# Engineering an antibody Fv against ThiS

The starting design was an antibody Fv modelled against a loop and a neighbouring strand of the thiamine biosynthesis protein ThiS from a Gammaproteobacteria bacterium. All structures and binding effects described here were computed, and none was tested by experiment.

Target sequence: MTIYYYSFIDMNIFINQEKKFVEENTNLNLLLKKLRIEDKYLAIEVNLEIIPKSKYSQYIIKENDKIEIIRAVGGG

Starting design: VH: EVQLVESGGGLVQPGGSLRLSCAASGFTLSDSSIHWVRQAPGKGLEWVARIFPSIGRTRYADSVKGRFTISADTSKNTAYLQMNSLRAEDTAVYYCAKALDPYTSSGLDVWGQGTLVTVSS VL: DIQMTQSPSSLSASVGDRVTITCRASQDIVHVVGNALAWYQQKPGKAPKLLIYWADKLQSGVPSRFSGSGSGTDFTLTISSLQPEDFATYYCQQTIMDYRTFGQGTKVEIK

Structure prediction before any mutation:
Amino acid sequence: MTIYYYSFIDMNIFINQEKKFVEENTNLNLLLKKLRIEDKYLAIEVNLEIIPKSKYSQYIIKENDKIEIIRAVGGG
Amino acid sequence: EVQLVESGGGLVQPGGSLRLSCAASGFTLSDSSIHWVRQAPGKGLEWVARIFPSIGRTRYADSVKGRFTISADTSKNTAYLQMNSLRAEDTAVYYCAKALDPYTSSGLDVWGQGTLVTVSS
Amino acid sequence: DIQMTQSPSSLSASVGDRVTITCRASQDIVHVVGNALAWYQQKPGKAPKLLIYWADKLQSGVPSRFSGSGSGTDFTLTISSLQPEDFATYYCQQTIMDYRTFGQGTKVEIK
């Protein structure tokens, strides 16, 4: 909890090919919260590698990471 | 009521020093970020420095780096701006302000009344 | 550094007019939360007052005639029907955490 409130240095990342700022030490769970994404059935690919949902809280986003958020077709 | 009150401004000679204070009330300083913003007479706003008192992290504008030091005393709920090696171009009204949300890139929602610093022979 | 440029530098308007002020950033200021752009109002001898944050969110206590729009590098503050108390100088600010540059200001004067 306290770790992701340490740093308030913004860094650039790419989300679905759009450049955006995010705070350093943001993990993938916190990223989804900041983006207001509540979808249950989605996949996240970082630098062409699928990250399992069980590891979202452990993956600390790095500067210039290329993140693709992929939603399940048909939603649900 | 959430308030910030600056003090410590005055007349000082070039090369001199001043310490500004920013006393906070109605909120806990360590739950926020504190910013100093200055305004030269007849000019626009210039961001100067910020601190996150909970972790002591600071940032400075290039124009003041190495001369100014922002700090906080959470036991007194007060932030400070130590200004050294003052120059005529540092003459301004100095405001302290707090961020609306200390954890995101949001605006400055509470401002003090400002304190005037005049750097003149 | 991200430079912020406002337009116009000043304008004259009458009570009831629709007023539009623009702000351009030298690079994208898009954060994962939203566009990192704030608008402030400042009257002579007073501290600035926050009007808009995240480009389009109205601060508590600010009249609904104020609105913000835009994204990326181009942003607009609109006052839908100018009131006597709205004659002031308006500033935009990029609010990216490392540095917080302001626009040069736009003075709104009575015609």
């Amino acid at each position: 909890m306290t770790i992701y409130y340490y740093s308030f240095i913004d860094m650039n990342i790419f989300i679905n090919q759009e450049k955006k700022f995010v705070e350093e030490n943001t993990n993938l769970n916190l990223l989804l919260k900041k983006l207001r994404i509540e979808d249950k059935y989605l996949a996240i690919e970082v630098n062409l590698e699928i990250i399992p949902k069980s590891k979202y809280s452990q993956y600390i986003i790095k500067e210039n990471d290329k993140i693709e958020i992929i939603r399940a077709v048909g939603g649900g | 009521e959430v308030q910030l009150v600056e003090s410590g401004g005055g007349l000082v000679q070039p090369g001199g020093s001043l310490r500004l204070s920013c006393a906070a009330s109605g909120f806990t300083l360590s739950d926020s970020s504190i910013h100093w913003v200055r305004q030269a007479p007849g000019k626009g706003l210039e961001w100067v420095a910020r601190i996150f008192p909970s972790i002591g992290r600071t940032r400075y504008a290039d124009s003041v780096k190495g001369r100014f030091t922002i700090s906080a005393d959470t036991s007194k709920n007060t932030a400070y701006l130590q200004m050294n090696s003052l120059r005529a171009e540092d003459t301004a009204v100095y405001y302290c302000a707090k961020a609306l949300d200390p954890y995101t890139s949001s605006g400055l929602d509470v401002w003090g009344q400002g304190t005037l610093v005049t750097v003149s022979s | 550094d991200i430079q912020m440029t406002q337009s116009p530098s000043s304008l004259s308007a009458s009570v009831g007019d629709r007023v539009t002020i623009t702000c351009r950033a030298s690079q994208d200021i898009v954060h994962v939360v939203g566009n990192a752009l704030a608008w402030y109002q400042q009257k002579p001898g007073k501290a600035p007052k926050l009007l808009i944050y995240w480009a389009d969110k109205l601060q508590s206590g600010v009249p609904s005639r104020f609105s913000g729009s835009g994204s990326g590098t181009d942003f607009t503050l609109t006052i839908s029907s100018l009131q006597p108390e709205d004659f002031a100088t308006y500033y935009c600010q990029q609010t990216i955490m490392d540095y917080r540059t302001f626009g040069q200001g736009t003075k709104v004067e009575i015609k």

Heavy- and light-chain residues carry the prefixes H: and L:, and target residues carry none. Numbering is sequential along each chain.

In CDR-L1, L:V30 and L:V32 formed backbone hydrogen bonds with strand residue F21, while L:H31 hydrogen-bonded to E23. On the target loop, H:F52 and H:Y103 lay against F8, and L:D98 against I9. Nearby, H:S105 and the L:M97 backbone hydrogen-bonded to D10. Each variant was made from, and compared with, the best design so far, called the working design.

1. H:F52L + H:Y103F + L:M97G + L:D98K was predicted to be neutral. H:L52 kept F8 and added Y6, while H:F103 moved from F8 to Y6. The light-chain substitutions gave up contacts with F8, I9 and D10, so gains and losses may have cancelled.

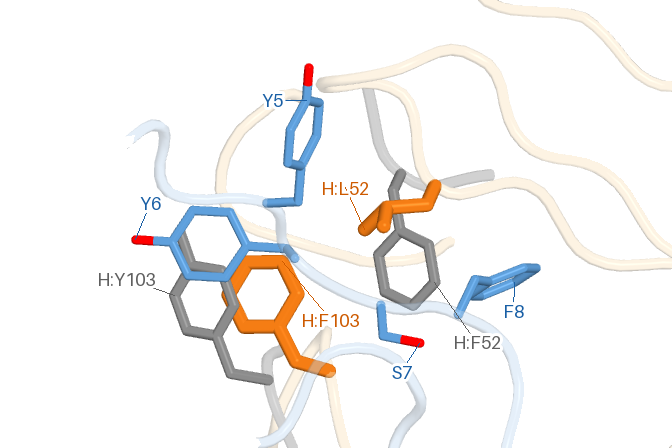
H:Y103F and H:F52L beside Y6 and F8, with old side chains gray, new ones orange and target residues blue. Only one of the repeated predictions is pictured each time, with dashes for its possible hydrogen bonds; the text goes by what most predictions agree on, which may be fewer bonds.

2. H:R50W + H:F52L + H:I55F ranked about the same as the working design. H:W50 rested on F8, which the arginine had only grazed, and H:L52 stayed against it. H:F55 exchanged a faint contact with Y6 for packing against I3. This added hydrophobic contact brought no net gain.

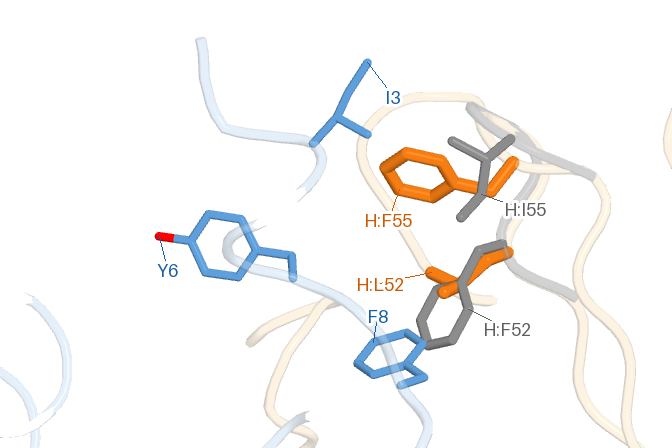
H:I55F and H:F52L with I3, Y6 and F8.

3. H:F52Y + H:T104Y + L:I29R + L:V30I ranked far worse. The original residues had bordered F8, E23, F21 and K20. Larger side chains may have crowded these sites, but the complex could not be modelled reliably, leaving the cause unresolved.

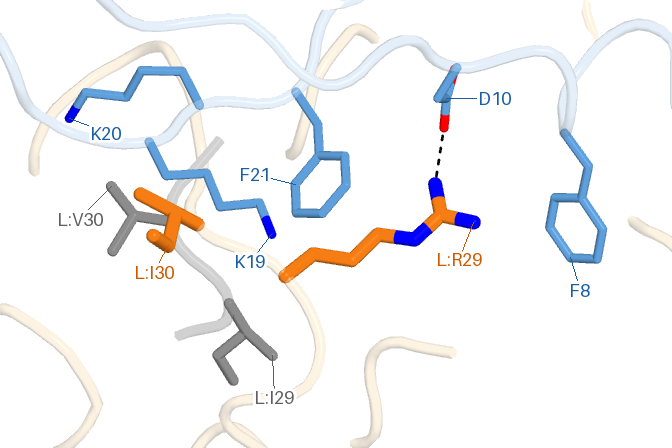
L:V30I and L:I29R near K19, K20 and F21.

4. H:I55Y was predicted to be tolerated, without benefit. The isoleucine had only brushed Y6, whereas the tyrosine lay against both Y6 and F8. As in variant 2, extra aromatic contact from CDR-H2 did not improve the ranking.

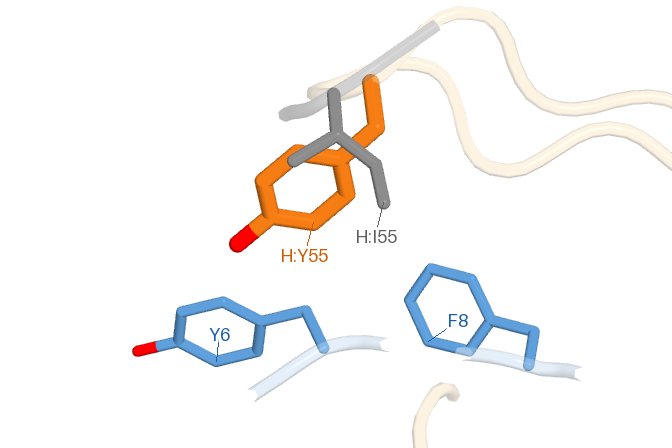
H:I55Y beside Y6 and F8.

5. L:D98N was predicted to bind much more tightly and became the working design. In CDR-L3, the asparagine kept the contact with I9, added one with D10 and hydrogen-bonded to the D10 backbone. An amide can donate a hydrogen bond where a carboxylate cannot, which probably helped, as may the removal of a negative charge near acidic D10.

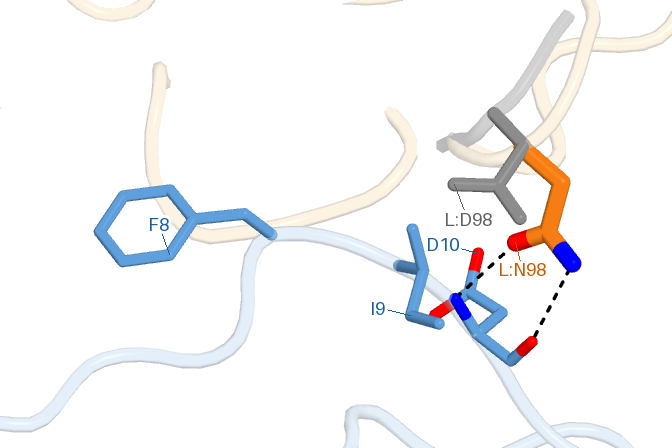
L:D98N with F8, I9 and D10.

6. H:S33L + H:F52E + L:M97N ranked better and was carried forward. H:L33 gave CDR-H1 a new hydrophobic contact with F8, while H:E52 stayed against F8 and hydrogen-bonded to its backbone. The H:S105 backbone also gained a bond to E23. Together these apparently outweighed the loss at L:N97, which gave up the methionine's backbone bond and most of its contact with D10.

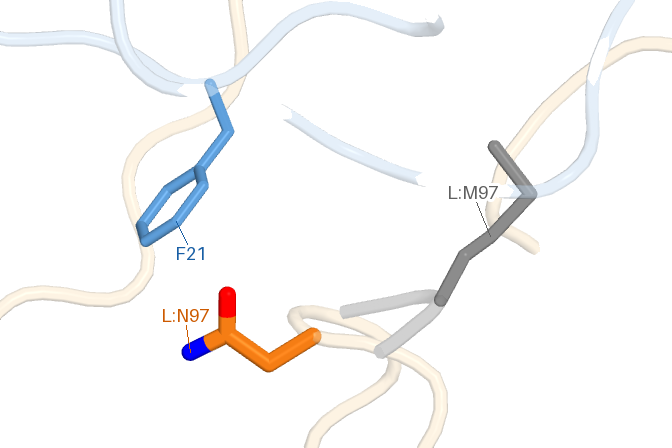
L:M97N near F21, with the earlier binder laid onto the new pose.

7. H:R57H + L:V33W + L:N97F was predicted to be severely damaging. H:R57 had contacted I9, hydrogen-bonded to S7 and formed a salt bridge with E24, while L:V33 had met K34 and L:N97 had skimmed D10. No dependable pose emerged, so loss of the salt bridge and crowding by the new rings were only possible explanations.

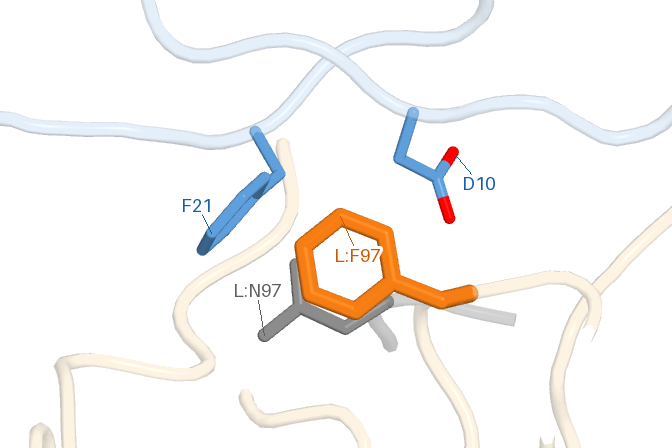
L:N97F near D10 and F21.

8. H:L33I + H:R57L + L:H31N + L:N98R was expected to reduce affinity sharply. It altered residues along the loop from S7 to I9 and also replaced the histidine that lay over F21 and V22 and bonded to E23. The variant's placement was too uncertain to show which substitution mattered.

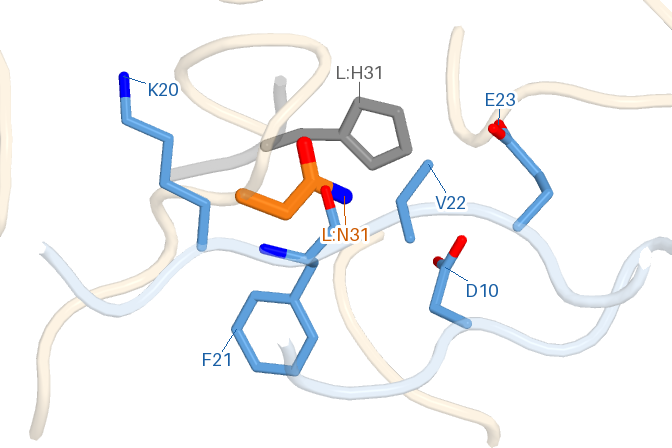
L:H31N near F21, V22 and E23, with the variant laid onto the earlier design's pose.

9. H:S32D + H:L33F + H:R57S + L:I96L left the ranking about level. H:F33 preserved contact with F8, and L:L96 with D10 and F21, while H:D32 lost a marginal touch on F8. H:S57 gave up the bonds to S7 and E24, and H:S105 those to D10 and E23. The arginine's salt bridge therefore seemed dispensable in this setting.

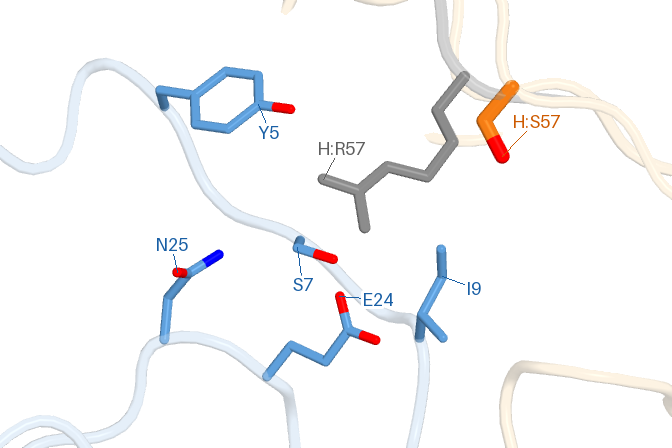
H:R57S with S7, I9 and E24.

10. H:S32N was predicted to be neutral. Serine and asparagine alike only grazed F8, as might be expected of small polar residues at the rim of an interface.

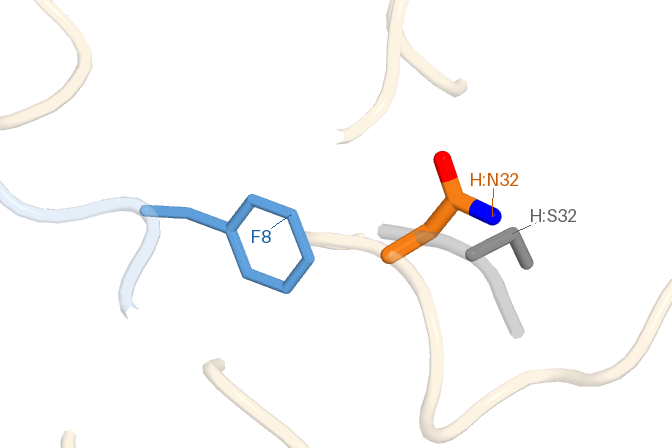
H:S32N beside F8.

11. H:D101V + H:Y103L + H:T104M + L:H31Y ranked far worse. The CDR-H3 residues had bordered F8, Y6 and E23, respectively, and L:H31 had bonded to E23. A more hydrophobic surface may have suited that carboxylate poorly, but there was no trustworthy pose to confirm this.

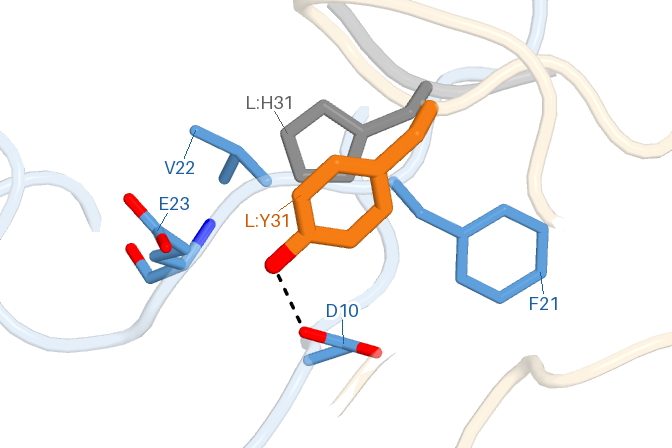
L:H31Y with D10, F21, V22 and E23.

12. H:A99L + H:Y103F + H:G107P + L:I96L was predicted to be beneficial and became the working design. H:F103 remained against Y6 and gained a backbone hydrogen bond to helix residue K34, while L:L96 kept D10 and F21. Elsewhere, H:L33 reached Y6 and the H:S105 side chain bonded to E23. H:L99 and H:P107 made no lasting target contact but may have shaped CDR-H3. No single substitution could be credited.

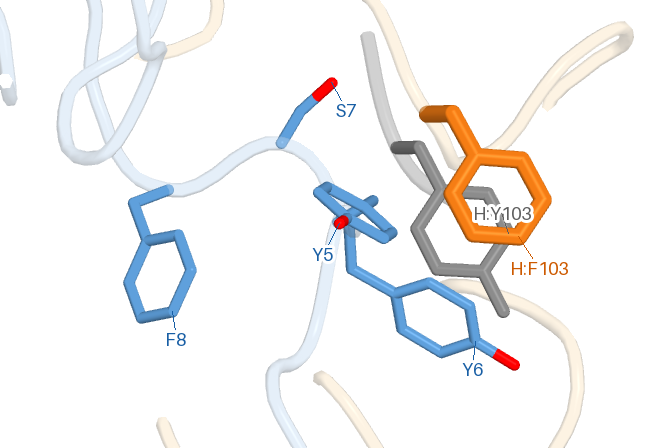
H:Y103F beside Y5, Y6, S7 and F8.

13. H:E52I + H:R57Y + H:T104K + L:L96R was predicted to bind much more weakly. The replaced residues had engaged Y6, F8, E23, D10 and F21, and their successors could not be placed with confidence. Positive charges might seem good partners for D10 and E23, but these long side chains may not have fitted where threonine and leucine did.

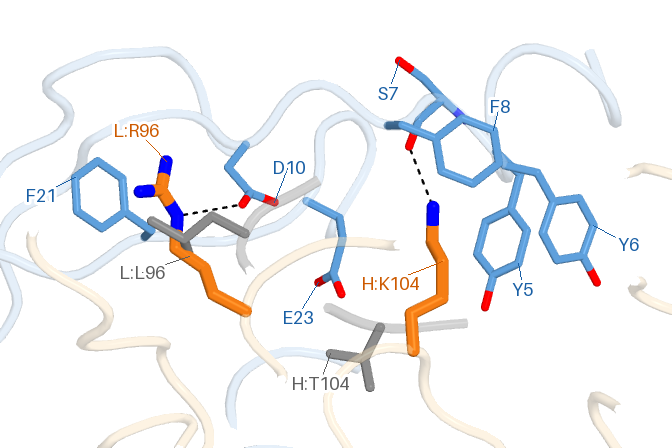
H:T104K and L:L96R with D10, F21 and E23.

14. H:P102G ranked worse. The proline had rested against Y6 and formed a backbone hydrogen bond with S7, and glycine did neither. H:L33, H:R50 and H:R57 also lost contacts with the target loop, although H:E52 and L:N97 made new bonds to it. Replacing a rigid ring with glycine probably loosened CDR-H3 as well as removing packing surface.

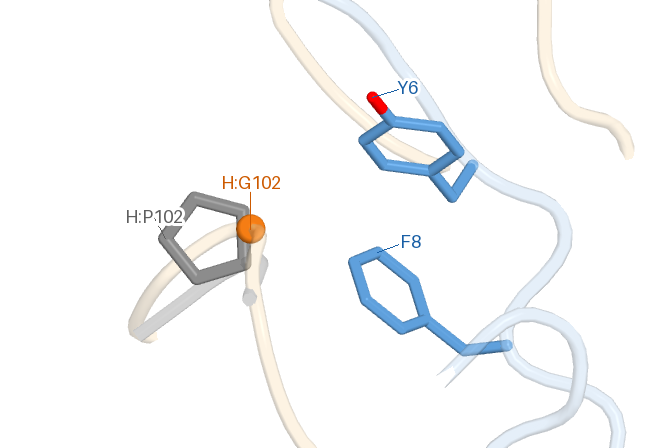
H:P102G near Y6 and F8.

15. L:L96N was predicted to be strongly deleterious. Leucine had spanned D10 and F21, whereas asparagine retained only F21. L:H31 lost a hydrogen bond to D10, and H:L33 and H:R57 parted from Y6 and F8. A branched hydrophobic residue here appeared to support the interface well beyond its own contacts.

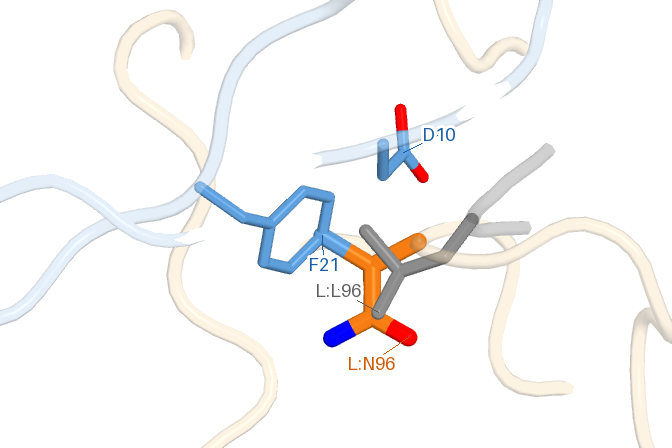
L:L96N with D10 and F21.

16. H:S105K + L:H31Y + L:N97A ranked far worse. H:K105 formed a salt bridge with D10 in place of the serine's bonds to D10 and E23. L:Y31 bonded to E23 and K34 but no longer to D10, and L:A97 lost the asparagine's hold on S7, F8 and D10. The pose shifted, and further contacts with F8 and E23 disappeared, suggesting that a salt bridge could not replace the fitted polar network.

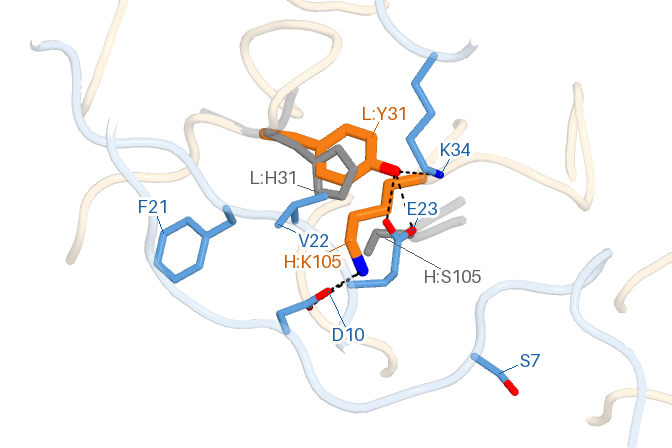
L:H31Y and H:S105K with D10, F21, E23 and K34.

17. H:T104F was expected to reduce affinity. The ring reached K34 but could not reproduce the threonine's hydrogen bond to E23. The H:S105 side chain also lost E23, and H:L33 left Y6, although L:N97 gained a bond to D10. A small hydroxyl side chain seemed the better partner for E23.

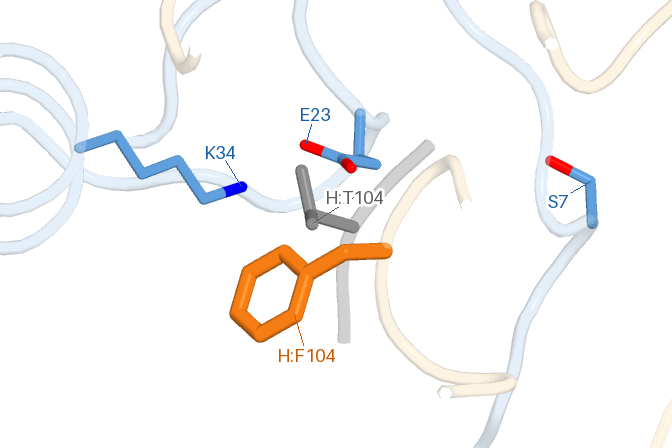
H:T104F with S7, E23 and K34.

The best design overall was variant 12, which ranked far better than the start and had a confidently predicted interface. It carried H:S33L + H:F52E + H:A99L + H:Y103F + H:G107P + L:I96L + L:M97N + L:D98N.

Final design: VH: EVQLVESGGGLVQPGGSLRLSCAASGFTLSDSLIHWVRQAPGKGLEWVARIEPSIGRTRYADSVKGRFTISADTSKNTAYLQMNSLRAEDTAVYYCAKLLDPFTSSPLDVWGQGTLVTVSS VL: DIQMTQSPSSLSASVGDRVTITCRASQDIVHVVGNALAWYQQKPGKAPKLLIYWADKLQSGVPSRFSGSGSGTDFTLTISSLQPEDFATYYCQQTLNNYRTFGQGTKVEIK

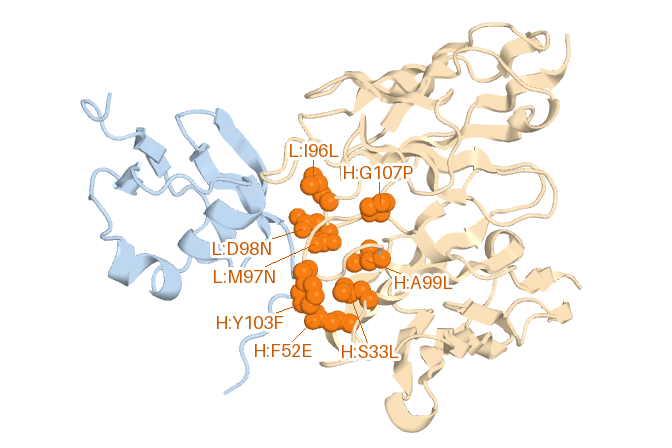
The final complex, with the target pale blue, the binder pale orange and side chains that differ from the start as orange spheres.

The predictions favored a binder that met the acidic D10 and E23 with compact hydrogen-bonding residues: L:H31, H:T104 and H:S105, with L:N97 and L:N98 alongside D10. The clearest single gain came from the amide of L:N98. Hydrophobic support came from L:L96 against D10 and F21, where isoleucine also served, and from H:P102, H:F103 and H:L33 around Y6. CDR-L1 kept its backbone pairing with F21, and L:V32 nestled against L31, K34 and L35, although that valine was never varied.

Single substitutions argued against aspartate in place of L:N98, asparagine in place of L:L96, glycine in place of H:P102 and a bulky ring in place of H:T104. Extra aromatic packing from CDR-H2 offered no predicted advantage. Every variant that altered CDR-L1 ranked far worse, so the predictions favored leaving it intact, with the caution that each of those variants also carried substitutions elsewhere.